User: The target is the carboxymuconolactone decarboxylase-like domain-containing protein, possibly just one domain of it.
Target sequence: MDYKEISKRTVGHLYQAHTSIRNSGMDNALIALAELRISQLNGCSYCCSFHSNELREMGLEQSLIDKIPGYKHSVSFSTRQVLVLRWADAVTNLTEETEYILKELQQEFPEKEVVELTASISLMNALNRLRISLGDKF
Starting minibinder, the first template: NLAEEFFELLGELIRRLQPAYRDWLERRWRENRREWRRSGGSDRLPRRLRRRLLSIAFVIAHAFEFQPDDDDPERQAEIRELLRRAEEIQRRLQ

Predicted starting complex, target first:
């Protein structure tokens, strides 16, 4: 169903939030990395395609993108990349680890960026679910 | 020259994107246009360059889905027409 047109105002506000986050000053490659991980966790094929292409054109090597599902056991990711991926996992699943990861995030990122990243993760889960539940198959 | 027309259309589309997408896509587009010109600027794109341009076009087209509708119907129609033209050239380049 064409949910973006059927509920244009509501869905439009969600996309405006995405715009605000991407203009927040946080490194958009890190945001896109989190959003790809969320899309993998939710199984949104379209979203995975978009974010993986986005990251590649932002300059991430394809070999690094291919390793994202196994990031916990890879030495190829930077400290900030690992934190963002761990945060995407923890917030998506609302695990007990959020308290520990939050403290590590606060050491690497200003408070505003921690909030924007967390908002991005929450929003992308919602956008993935809307597309998977109501969208046309990709 | 079909390749030159494609670069121009992508540039027009990138200029209409919100800043979060526009700035880095413009840099990436500029890099690829420079590479194309250094290889002779022909309408026969090397396979690697063609693949990158198609990836850039995909990101551009779908980045507009995250951009709220413009209040200006003429600008919205302009974007749709540019996207349609880019899609047509994309099919001919494949």
């Amino acid at each position: 169903m064409d949910y973006k047109e059927i509920s244009k105002r509501t869905v439009g506000h969600l996309y405006q939030a995405h715009t605000s986050i991407r203009n927040s000053g946080m490194d958009n490659a890190l945001i896109a990395l989190a959003e790809l991980r969320i899309s993998q966790l939710n199984g949104c094929s379209y979203c995975c395609s978009f974010h993986s292409n986005e990251l590649r054109e932002m300059g991430l090597e394809q070999s690094l993108i291919d390793k994202i599902p196994g990031y916990k056991h890879s030495v190829s990711f930077s400290t900030r990349q690992v934190l963002v991926l761990r945060w995407a996992d923890a917030v998506t699943n609302l695990t007990e680890e959020t308290e520990y990861i939050l403290k590590e995030l606060q050491q690497e990122f200003p408070e505003k960026e921690v909030v924007e990243l967390t908002a991005s993760i929450s929003l992308m889960n919602a956008l993935n679910r809307l597309r998977i539940s109501l969208g046309d198959k990709f | 020259n079909l390749a030159e027309e494609f670069f121009e259309l992508l540039g027009e589309l990138i200029r209409r994107l919100q800043p979060a997408y526009r700035d880095w896509l413009e840099r990436r587009w500029r890099e690829n246009r420079r590479e194309w010109r250094r290889s002779g600027g022909s309408d026969r794109l090397p396979r690697r360059l063609r693949r990158r341009l198609l990836s850039i076009a995909f990101v551009i087209a779908h980045a507009f889905e995250f951009q709220p509708d413009d209040d200006d119907p003429e600008r919205q129609a302009e974007i749709r027409e540019l996207l349609r033209r880019a899609e047509e050239i994309q099919r001919r380049l494949q």
Every structure and every binding outcome discussed here is computed, not measured. The first variant carries three replacements: p.Ala20Pro, p.Ile56Leu and p.Ala61Pro. What do the old residues do, and how does it fare?

Expert: In the template, Ala20, on the binder's second helix, lies against target Arg22, and its backbone hydrogen-bonds to target Asn23. Ile56, on the third helix, rests on target Glu57, while Ala61 has no steady target contact. The variant underperforms the template in silico by a wide margin, so the template stands. The model places none of the new side chains reliably. Proline disrupts helices and cannot donate a backbone hydrogen bond, which may explain much of the loss, but the three effects cannot be separated.

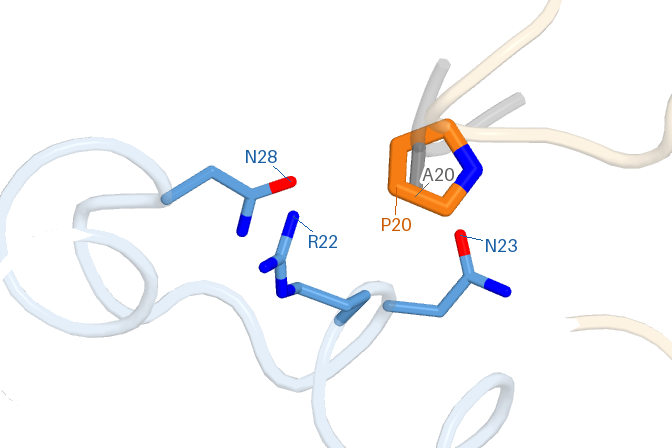
p.Ala20Pro beside target Arg22, Asn23 and Asn28, with the old side chain in gray, the new one in orange and the target in blue. The close-ups each come from a single predicted structure, whose polar contacts are dashed; the text follows the consensus of the predictions, so the two can differ.

User: Next, p.Tyr21Pro, p.Phe58Leu and p.Phe66Leu, together on that same template. What is being replaced?

Expert: Three aromatic residues. Tyr21, on helix 2, hydrogen-bonds to target His18 and sits against target Phe50. On helix 3, Phe58 covers target Ser49, Phe50 and Asn53, and Phe66 lies against target Tyr15, His18 and Phe50, with a backbone hydrogen bond to target Thr19. Predicted affinity is much lower, and the template is kept. No new contacts can be read with confidence. Losing three aromatic rings next to an aromatic target patch is a plausible cause, though the variant doesn't show which loss matters most.

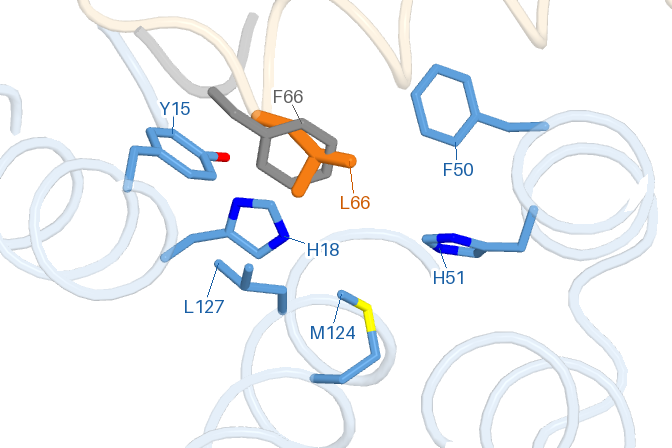
p.Phe66Leu near target Tyr15, His18, Phe50, His51, Met124 and Leu127.

User: A single replacement now: p.Gln18Thr, in the loop just before helix 2.

Expert: Gln18 hydrogen-bonds to target Thr19 and Asn23 and also rests against Thr19. With threonine there, predicted affinity is about the same, and the template doesn't change. Thr18 only grazes target Thr19, since its side chain is shorter. Those two hydrogen bonds therefore seem not to be decisive in the model.

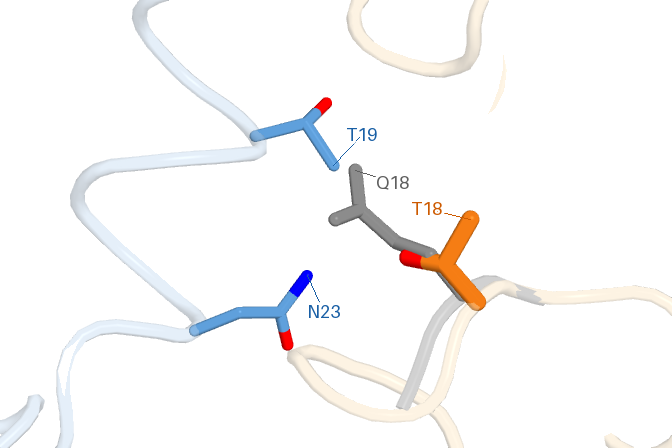
p.Gln18Thr facing target Thr19 and Asn23.

User: What about p.Phe58Pro alone?

Expert: Phe58 is the helix 3 aromatic that covers target Ser49, Phe50 and Asn53. The modelled interface deteriorates with proline, and the template holds. The new residue has no dependable placement. Proline both removes the ring and is a poor fit within a helix; either could be responsible.

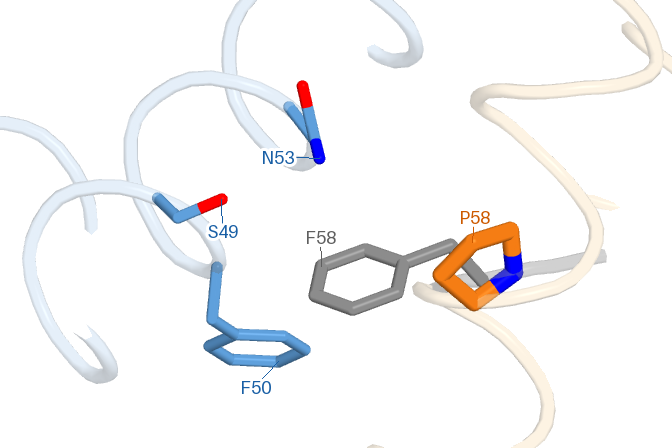
p.Phe58Pro opposite target Ser49, Phe50 and Asn53.

User: Then p.Gln18Leu, p.Ala20Ser and p.Val59Met, made together.

Expert: Gln18 and Ala20 have the contacts already described, with target Thr19 and Asn23 and with target Arg22 and Asn23. Val59, on helix 3, sits against target Asn53. This variant is far less likely to bind, by the model, so none of the three is carried forward. The new side chains are not confidently positioned. Leucine cannot make glutamine's side-chain hydrogen bonds, and methionine is bulkier than valine, but nothing here says which replacement does the damage.

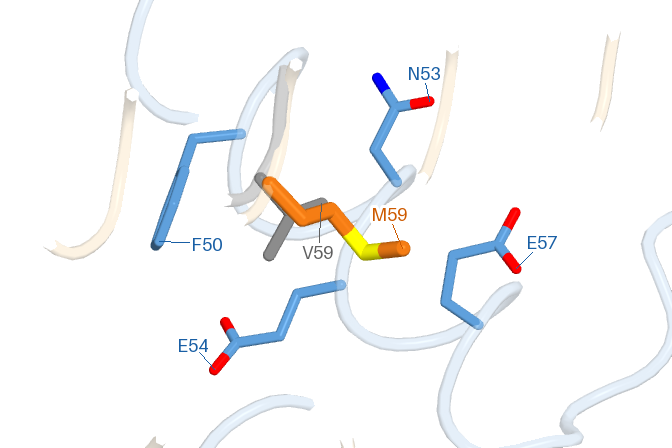
p.Val59Met laid onto the earlier design's pose, near target Phe50, Asn53, Glu54 and Glu57.

User: Now p.Arg28Leu, p.Glu65Tyr and p.Asp69Thr. These all swap a charged residue for an uncharged one.

Expert: Yes. Arg28, on helix 2, forms a salt bridge with target Glu57. Glu65, on helix 3, pairs with target Lys4 and Arg131 and hydrogen-bonds to target Tyr46. Asp69, in the loop after helix 3, pairs with target Lys8 but also sits near target Glu5, a like charge. The variant underperforms in silico, and the template remains. Its new contacts are too uncertain to interpret. Leucine cannot pair with target Glu57, which may contribute, but the three changes are not separated.

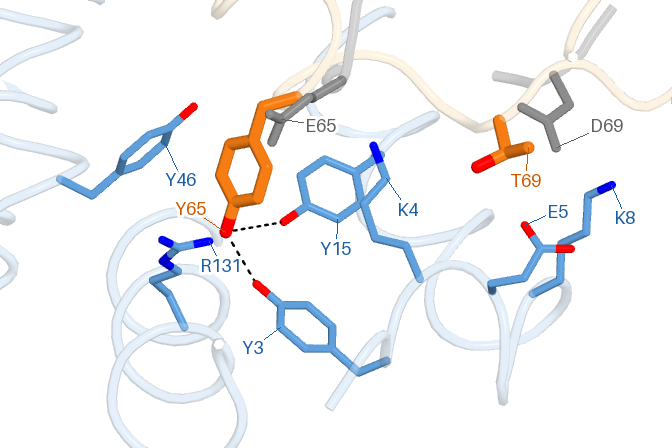
p.Glu65Tyr and p.Asp69Thr among target Tyr3, Lys4, Glu5, Lys8, Tyr15, Tyr46 and Arg131.

User: p.Pro19Leu is next, at the start of helix 2. Does Pro19 do much?

Expert: It makes only slight contact with target Asn23. Even so, predicted affinity is lower with leucine, and the template is retained. Leu19 touches Asn23 just as lightly. Elsewhere, binder Glu65 gains contact with target Tyr46, while Ser55 no longer rests on target Glu57. These small shifts don't really explain the result.

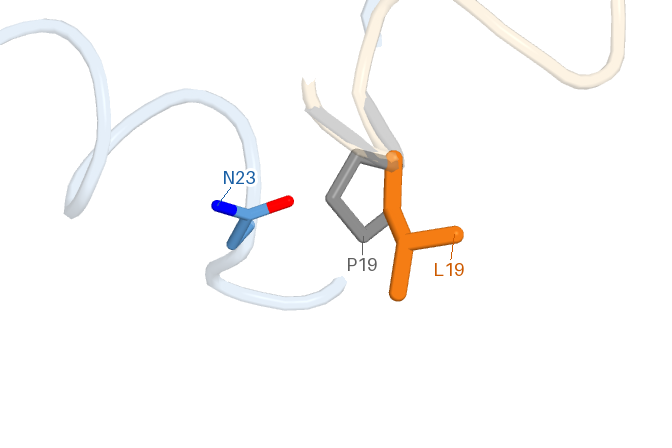
p.Pro19Leu near target Asn23.

User: And p.Pro19Ser with p.Ala20Pro and p.Trp24Ile?

Expert: Pro19 and Ala20 are familiar by now. Trp24, on helix 2, spreads over target Glu54, Glu57 and Met58. The modelled interface deteriorates, and the template is unchanged. None of the three new residues is placed with confidence. Isoleucine covers less surface than tryptophan, and proline at 20 cannot donate the backbone hydrogen bond to target Asn23; either could contribute, and the variant isolates neither.

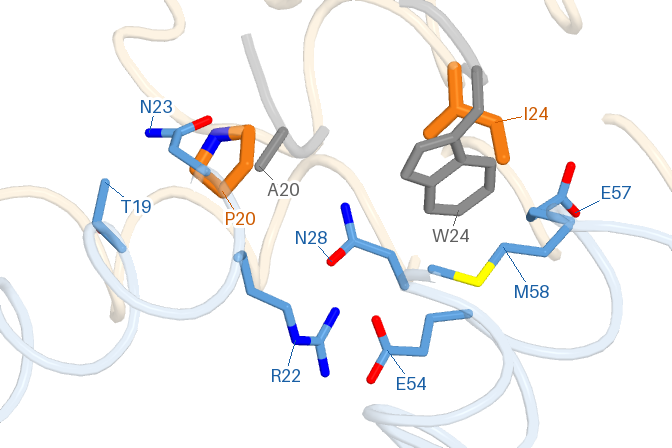
p.Ala20Pro and p.Trp24Ile near target Thr19, Arg22, Asn23, Asn28, Glu54, Glu57 and Met58.

User: Consider p.Glu65Lys alone, which reverses the charge.

Expert: Glu65 has salt bridges to target Lys4 and Arg131 and a hydrogen bond to target Tyr46. Despite the reversal, the variant performs on a par with the template in silico, and the template stays. Lys65 keeps only a backbone hydrogen bond to target Lys4, and binder Asp69 loses its contact with target Lys8. The salt bridges at 65 look dispensable in the model, perhaps because other contacts carry the interface.

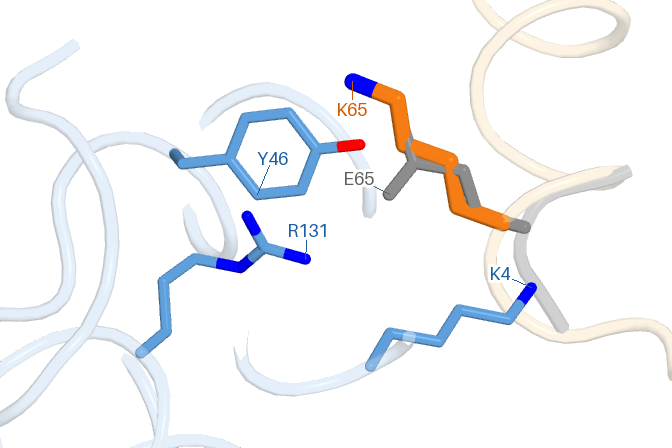
p.Glu65Lys beside target Lys4, Tyr46 and Arg131.

User: Another lysine: p.Ala63Lys, on helix 3.

Expert: Ala63 just brushes target Phe50. With lysine, the variant is much less likely to bind, by the model, and the template persists. The lysine has no trustworthy placement. A long, charged side chain probably suits a tight spot beside an aromatic ring poorly, whereas alanine is small enough to fit.

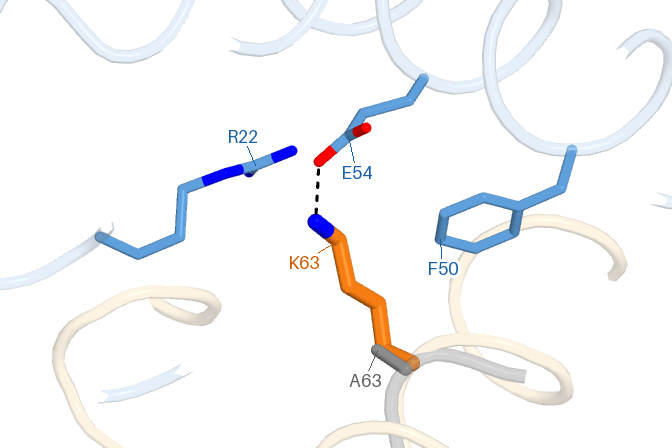
p.Ala63Lys near target Arg22, Phe50 and Glu54.

User: Back to position 65, this time with p.Glu65Phe.

Expert: The same salt bridges to target Lys4 and Arg131, and the hydrogen bond to target Tyr46, are at stake. Again predicted affinity hardly moves, and the template is kept. Phe65 lies against target Tyr15 and Arg131, with a backbone hydrogen bond to target Lys4. Its new aromatic contact may offset the lost charge pairs.

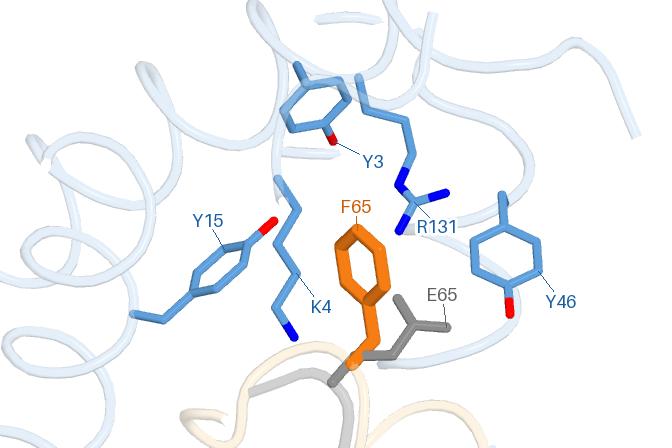
p.Glu65Phe among target Tyr3, Lys4, Tyr15, Tyr46 and Arg131.

User: Three at once: p.Trp24Phe, p.Leu54Gly and p.Ile60Val.

Expert: Trp24 covers target Glu54, Glu57 and Met58. Leu54 and Ile60, both on helix 3, have no steady target contact. This variant outperforms the template in silico, so all three replacements are carried forward in a new template. Phe24 still covers target Glu57 and Met58. Binder Arg28 now also lies along target Glu57, and Val59 reaches target Glu54, while Ser55 and Ile56 pull back from Glu57. A smaller aromatic at 24 may let its neighbours settle better, but the gain belongs to the set, not to any one replacement.

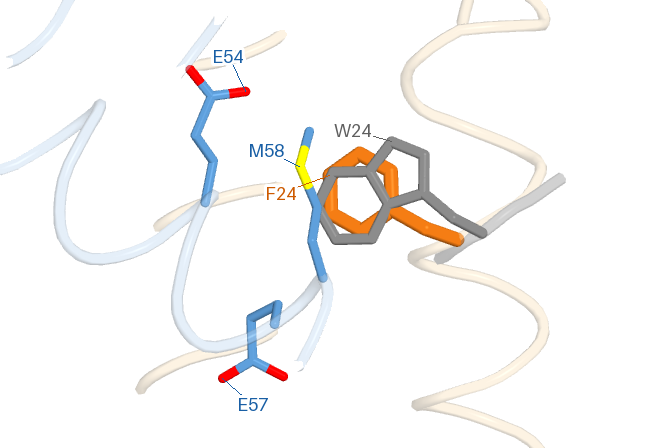
p.Trp24Phe facing target Glu54, Glu57 and Met58.

User: On that new template, p.Ile56Leu returns, now by itself.

Expert: Ile56 now makes only marginal contact with target Glu57. The modelled interface improves again, and Leu56 joins the template. Leu56 itself touches Glu57 no more than before. The changes are around it: the Arg28 side chain hydrogen-bonds to the backbone of target Arg56, Val59 reaches target Glu57, and Phe66 trades target Tyr15 for target Tyr46. Leucine and isoleucine are the same size but differ in shape, so the benefit may be indirect, through these neighbours.

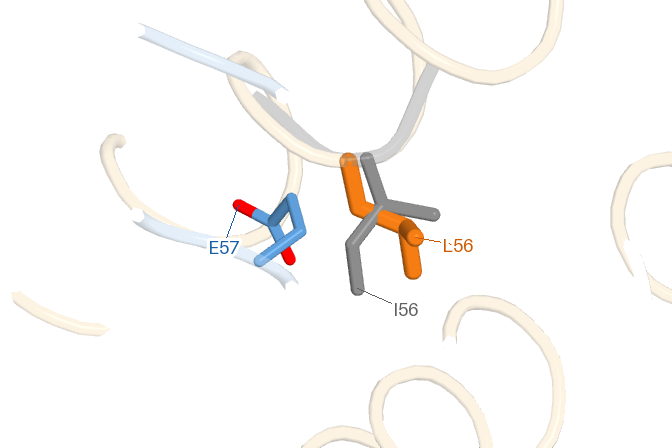
p.Ile56Leu near target Glu57.

User: Next, p.Gln18Glu, p.Pro19Ser and p.Ser55Asp together.

Expert: Gln18 hydrogen-bonds to target Thr19 and Asn23, Pro19 grazes target Asn23, and Ser55, on helix 3, hydrogen-bonds to target Asn53 and Glu57. Predicted affinity drops sharply, and the template stays put. Glu18 keeps its contact with target Thr19 but loses the hydrogen bonds, while Ser19 gains one to target Asn23. Asp55 pairs with target Arg56 yet sits close to target Glu57. That like-charge repulsion is a reasonable suspect, though the three replacements remain entangled.

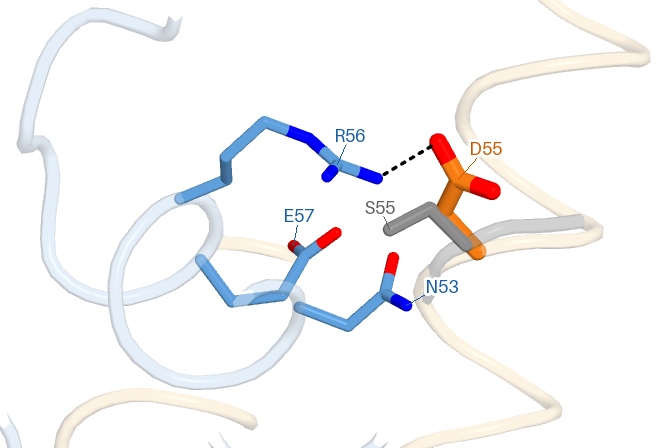
p.Ser55Asp beside target Asn53, Arg56 and Glu57.

User: p.His62Ile, alone, on helix 3?

Expert: His62 hydrogen-bonds to target Tyr46 and lies against both Tyr46 and target Phe50. The variant falls far below the template in silico, and histidine is retained. Ile62 still covers Tyr46 and Phe50, but the hydrogen bond from this position is gone. Binder Glu65 picks up one to Tyr46 without rescuing the prediction. Greasy contact alone seems insufficient here; a polar group appears to be needed too.

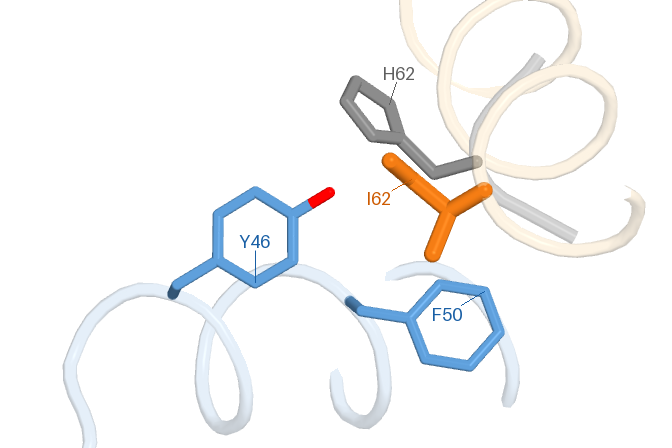
p.His62Ile against target Tyr46 and Phe50.

User: And p.Tyr21Asn, also alone?

Expert: Tyr21 combines a hydrogen bond to target His18 with contact on target Phe50. With asparagine, binding is predicted to be much weaker, and the template is unaltered. Asn21 has only faint contact with target Arg22 and Glu54. The backbone hydrogen bonds from binder Ala20 to target Asn23 and from Glu65 to target Lys4 are lost as well. Asparagine is polar but small and has no ring, so it probably cannot replace what tyrosine does.

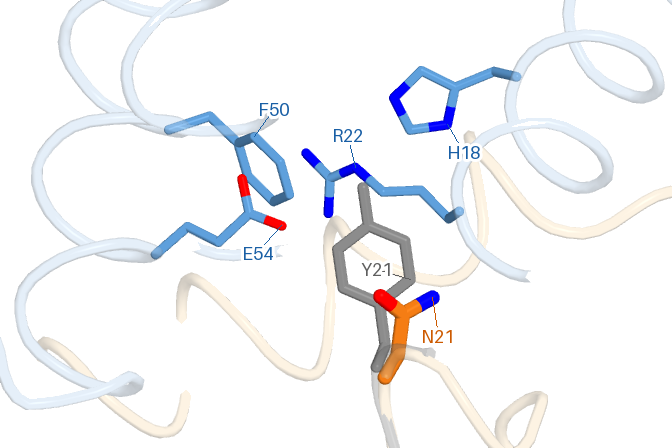
p.Tyr21Asn near target His18, Arg22, Phe50 and Glu54.

User: Then p.Gln67Glu, in the loop after helix 3.

Expert: Gln67 lightly touches target Tyr15 and Thr19. The variant is a near tie with the template by prediction, so the template does not change. Glu67 still grazes Tyr15. Nearby, binder Asp69 gains a salt bridge with target Lys8, while Glu65 loses the one with target Arg131. One charge pair replacing another may be why the balance holds.

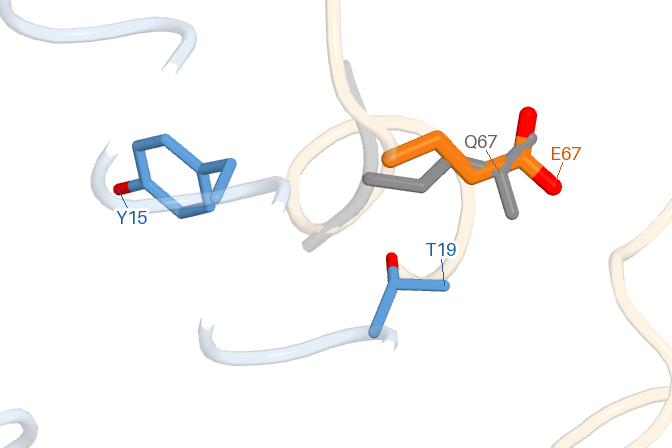
p.Gln67Glu near target Tyr15 and Thr19.

User: Which design is best overall, then?

Expert: The one carrying p.Trp24Phe, p.Leu54Gly, p.Ile56Leu and p.Ile60Val. It outperforms the starting design by a large margin in silico.
Final sequence: NLAEEFFELLGELIRRLQPAYRDFLERRWRENRREWRRSGGSDRLPRRLRRRLGSLAFVVAHAFEFQPDDDDPERQAEIRELLRRAEEIQRRLQ

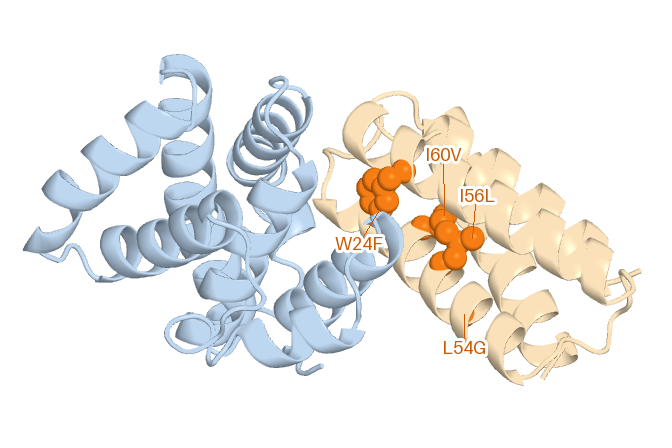
The whole final complex, with the target in pale blue, the binder in pale orange and the side chains that differ from the start as orange spheres.

User: What does this target want from a binder?

Expert: The predictions favor two binder helices that meet an aromatic patch around target Phe50 and Tyr46, with polar contacts at its edges. The clearest evidence comes from single replacements. Position 21 favors tyrosine, with both its ring and its polar group; asparagine is a poor substitute. Position 62 favors histidine, because isoleucine keeps the contact but loses the hydrogen bond. Position 63 should stay small, and lysine is strongly disfavored. Position 58 favors phenylalanine over proline, and position 19 favors proline over leucine, for reasons the contacts leave unclear.

Other lessons are less certain because edits came together. Position 24 seems to want an aromatic residue facing target Glu57 and Met58: phenylalanine is in the improved set, isoleucine in a weaker one. Keeping Phe66, Ala20 and Val59 is prudent, as is keeping Arg28 opposite target Glu57. An acidic residue at 55, near that same glutamate, looks risky. Leucine at 56 helps in the later template, though it also appears in a failing set alongside two prolines.

Some positions are forgiving. Glutamate, lysine and phenylalanine at 65 are predicted to be nearly equivalent, as are glutamine and threonine at 18, and glutamine and glutamate at 67. Above all, the predictions favor protecting the aromatic and polar contacts of helices 2 and 3, and avoiding proline within those helices.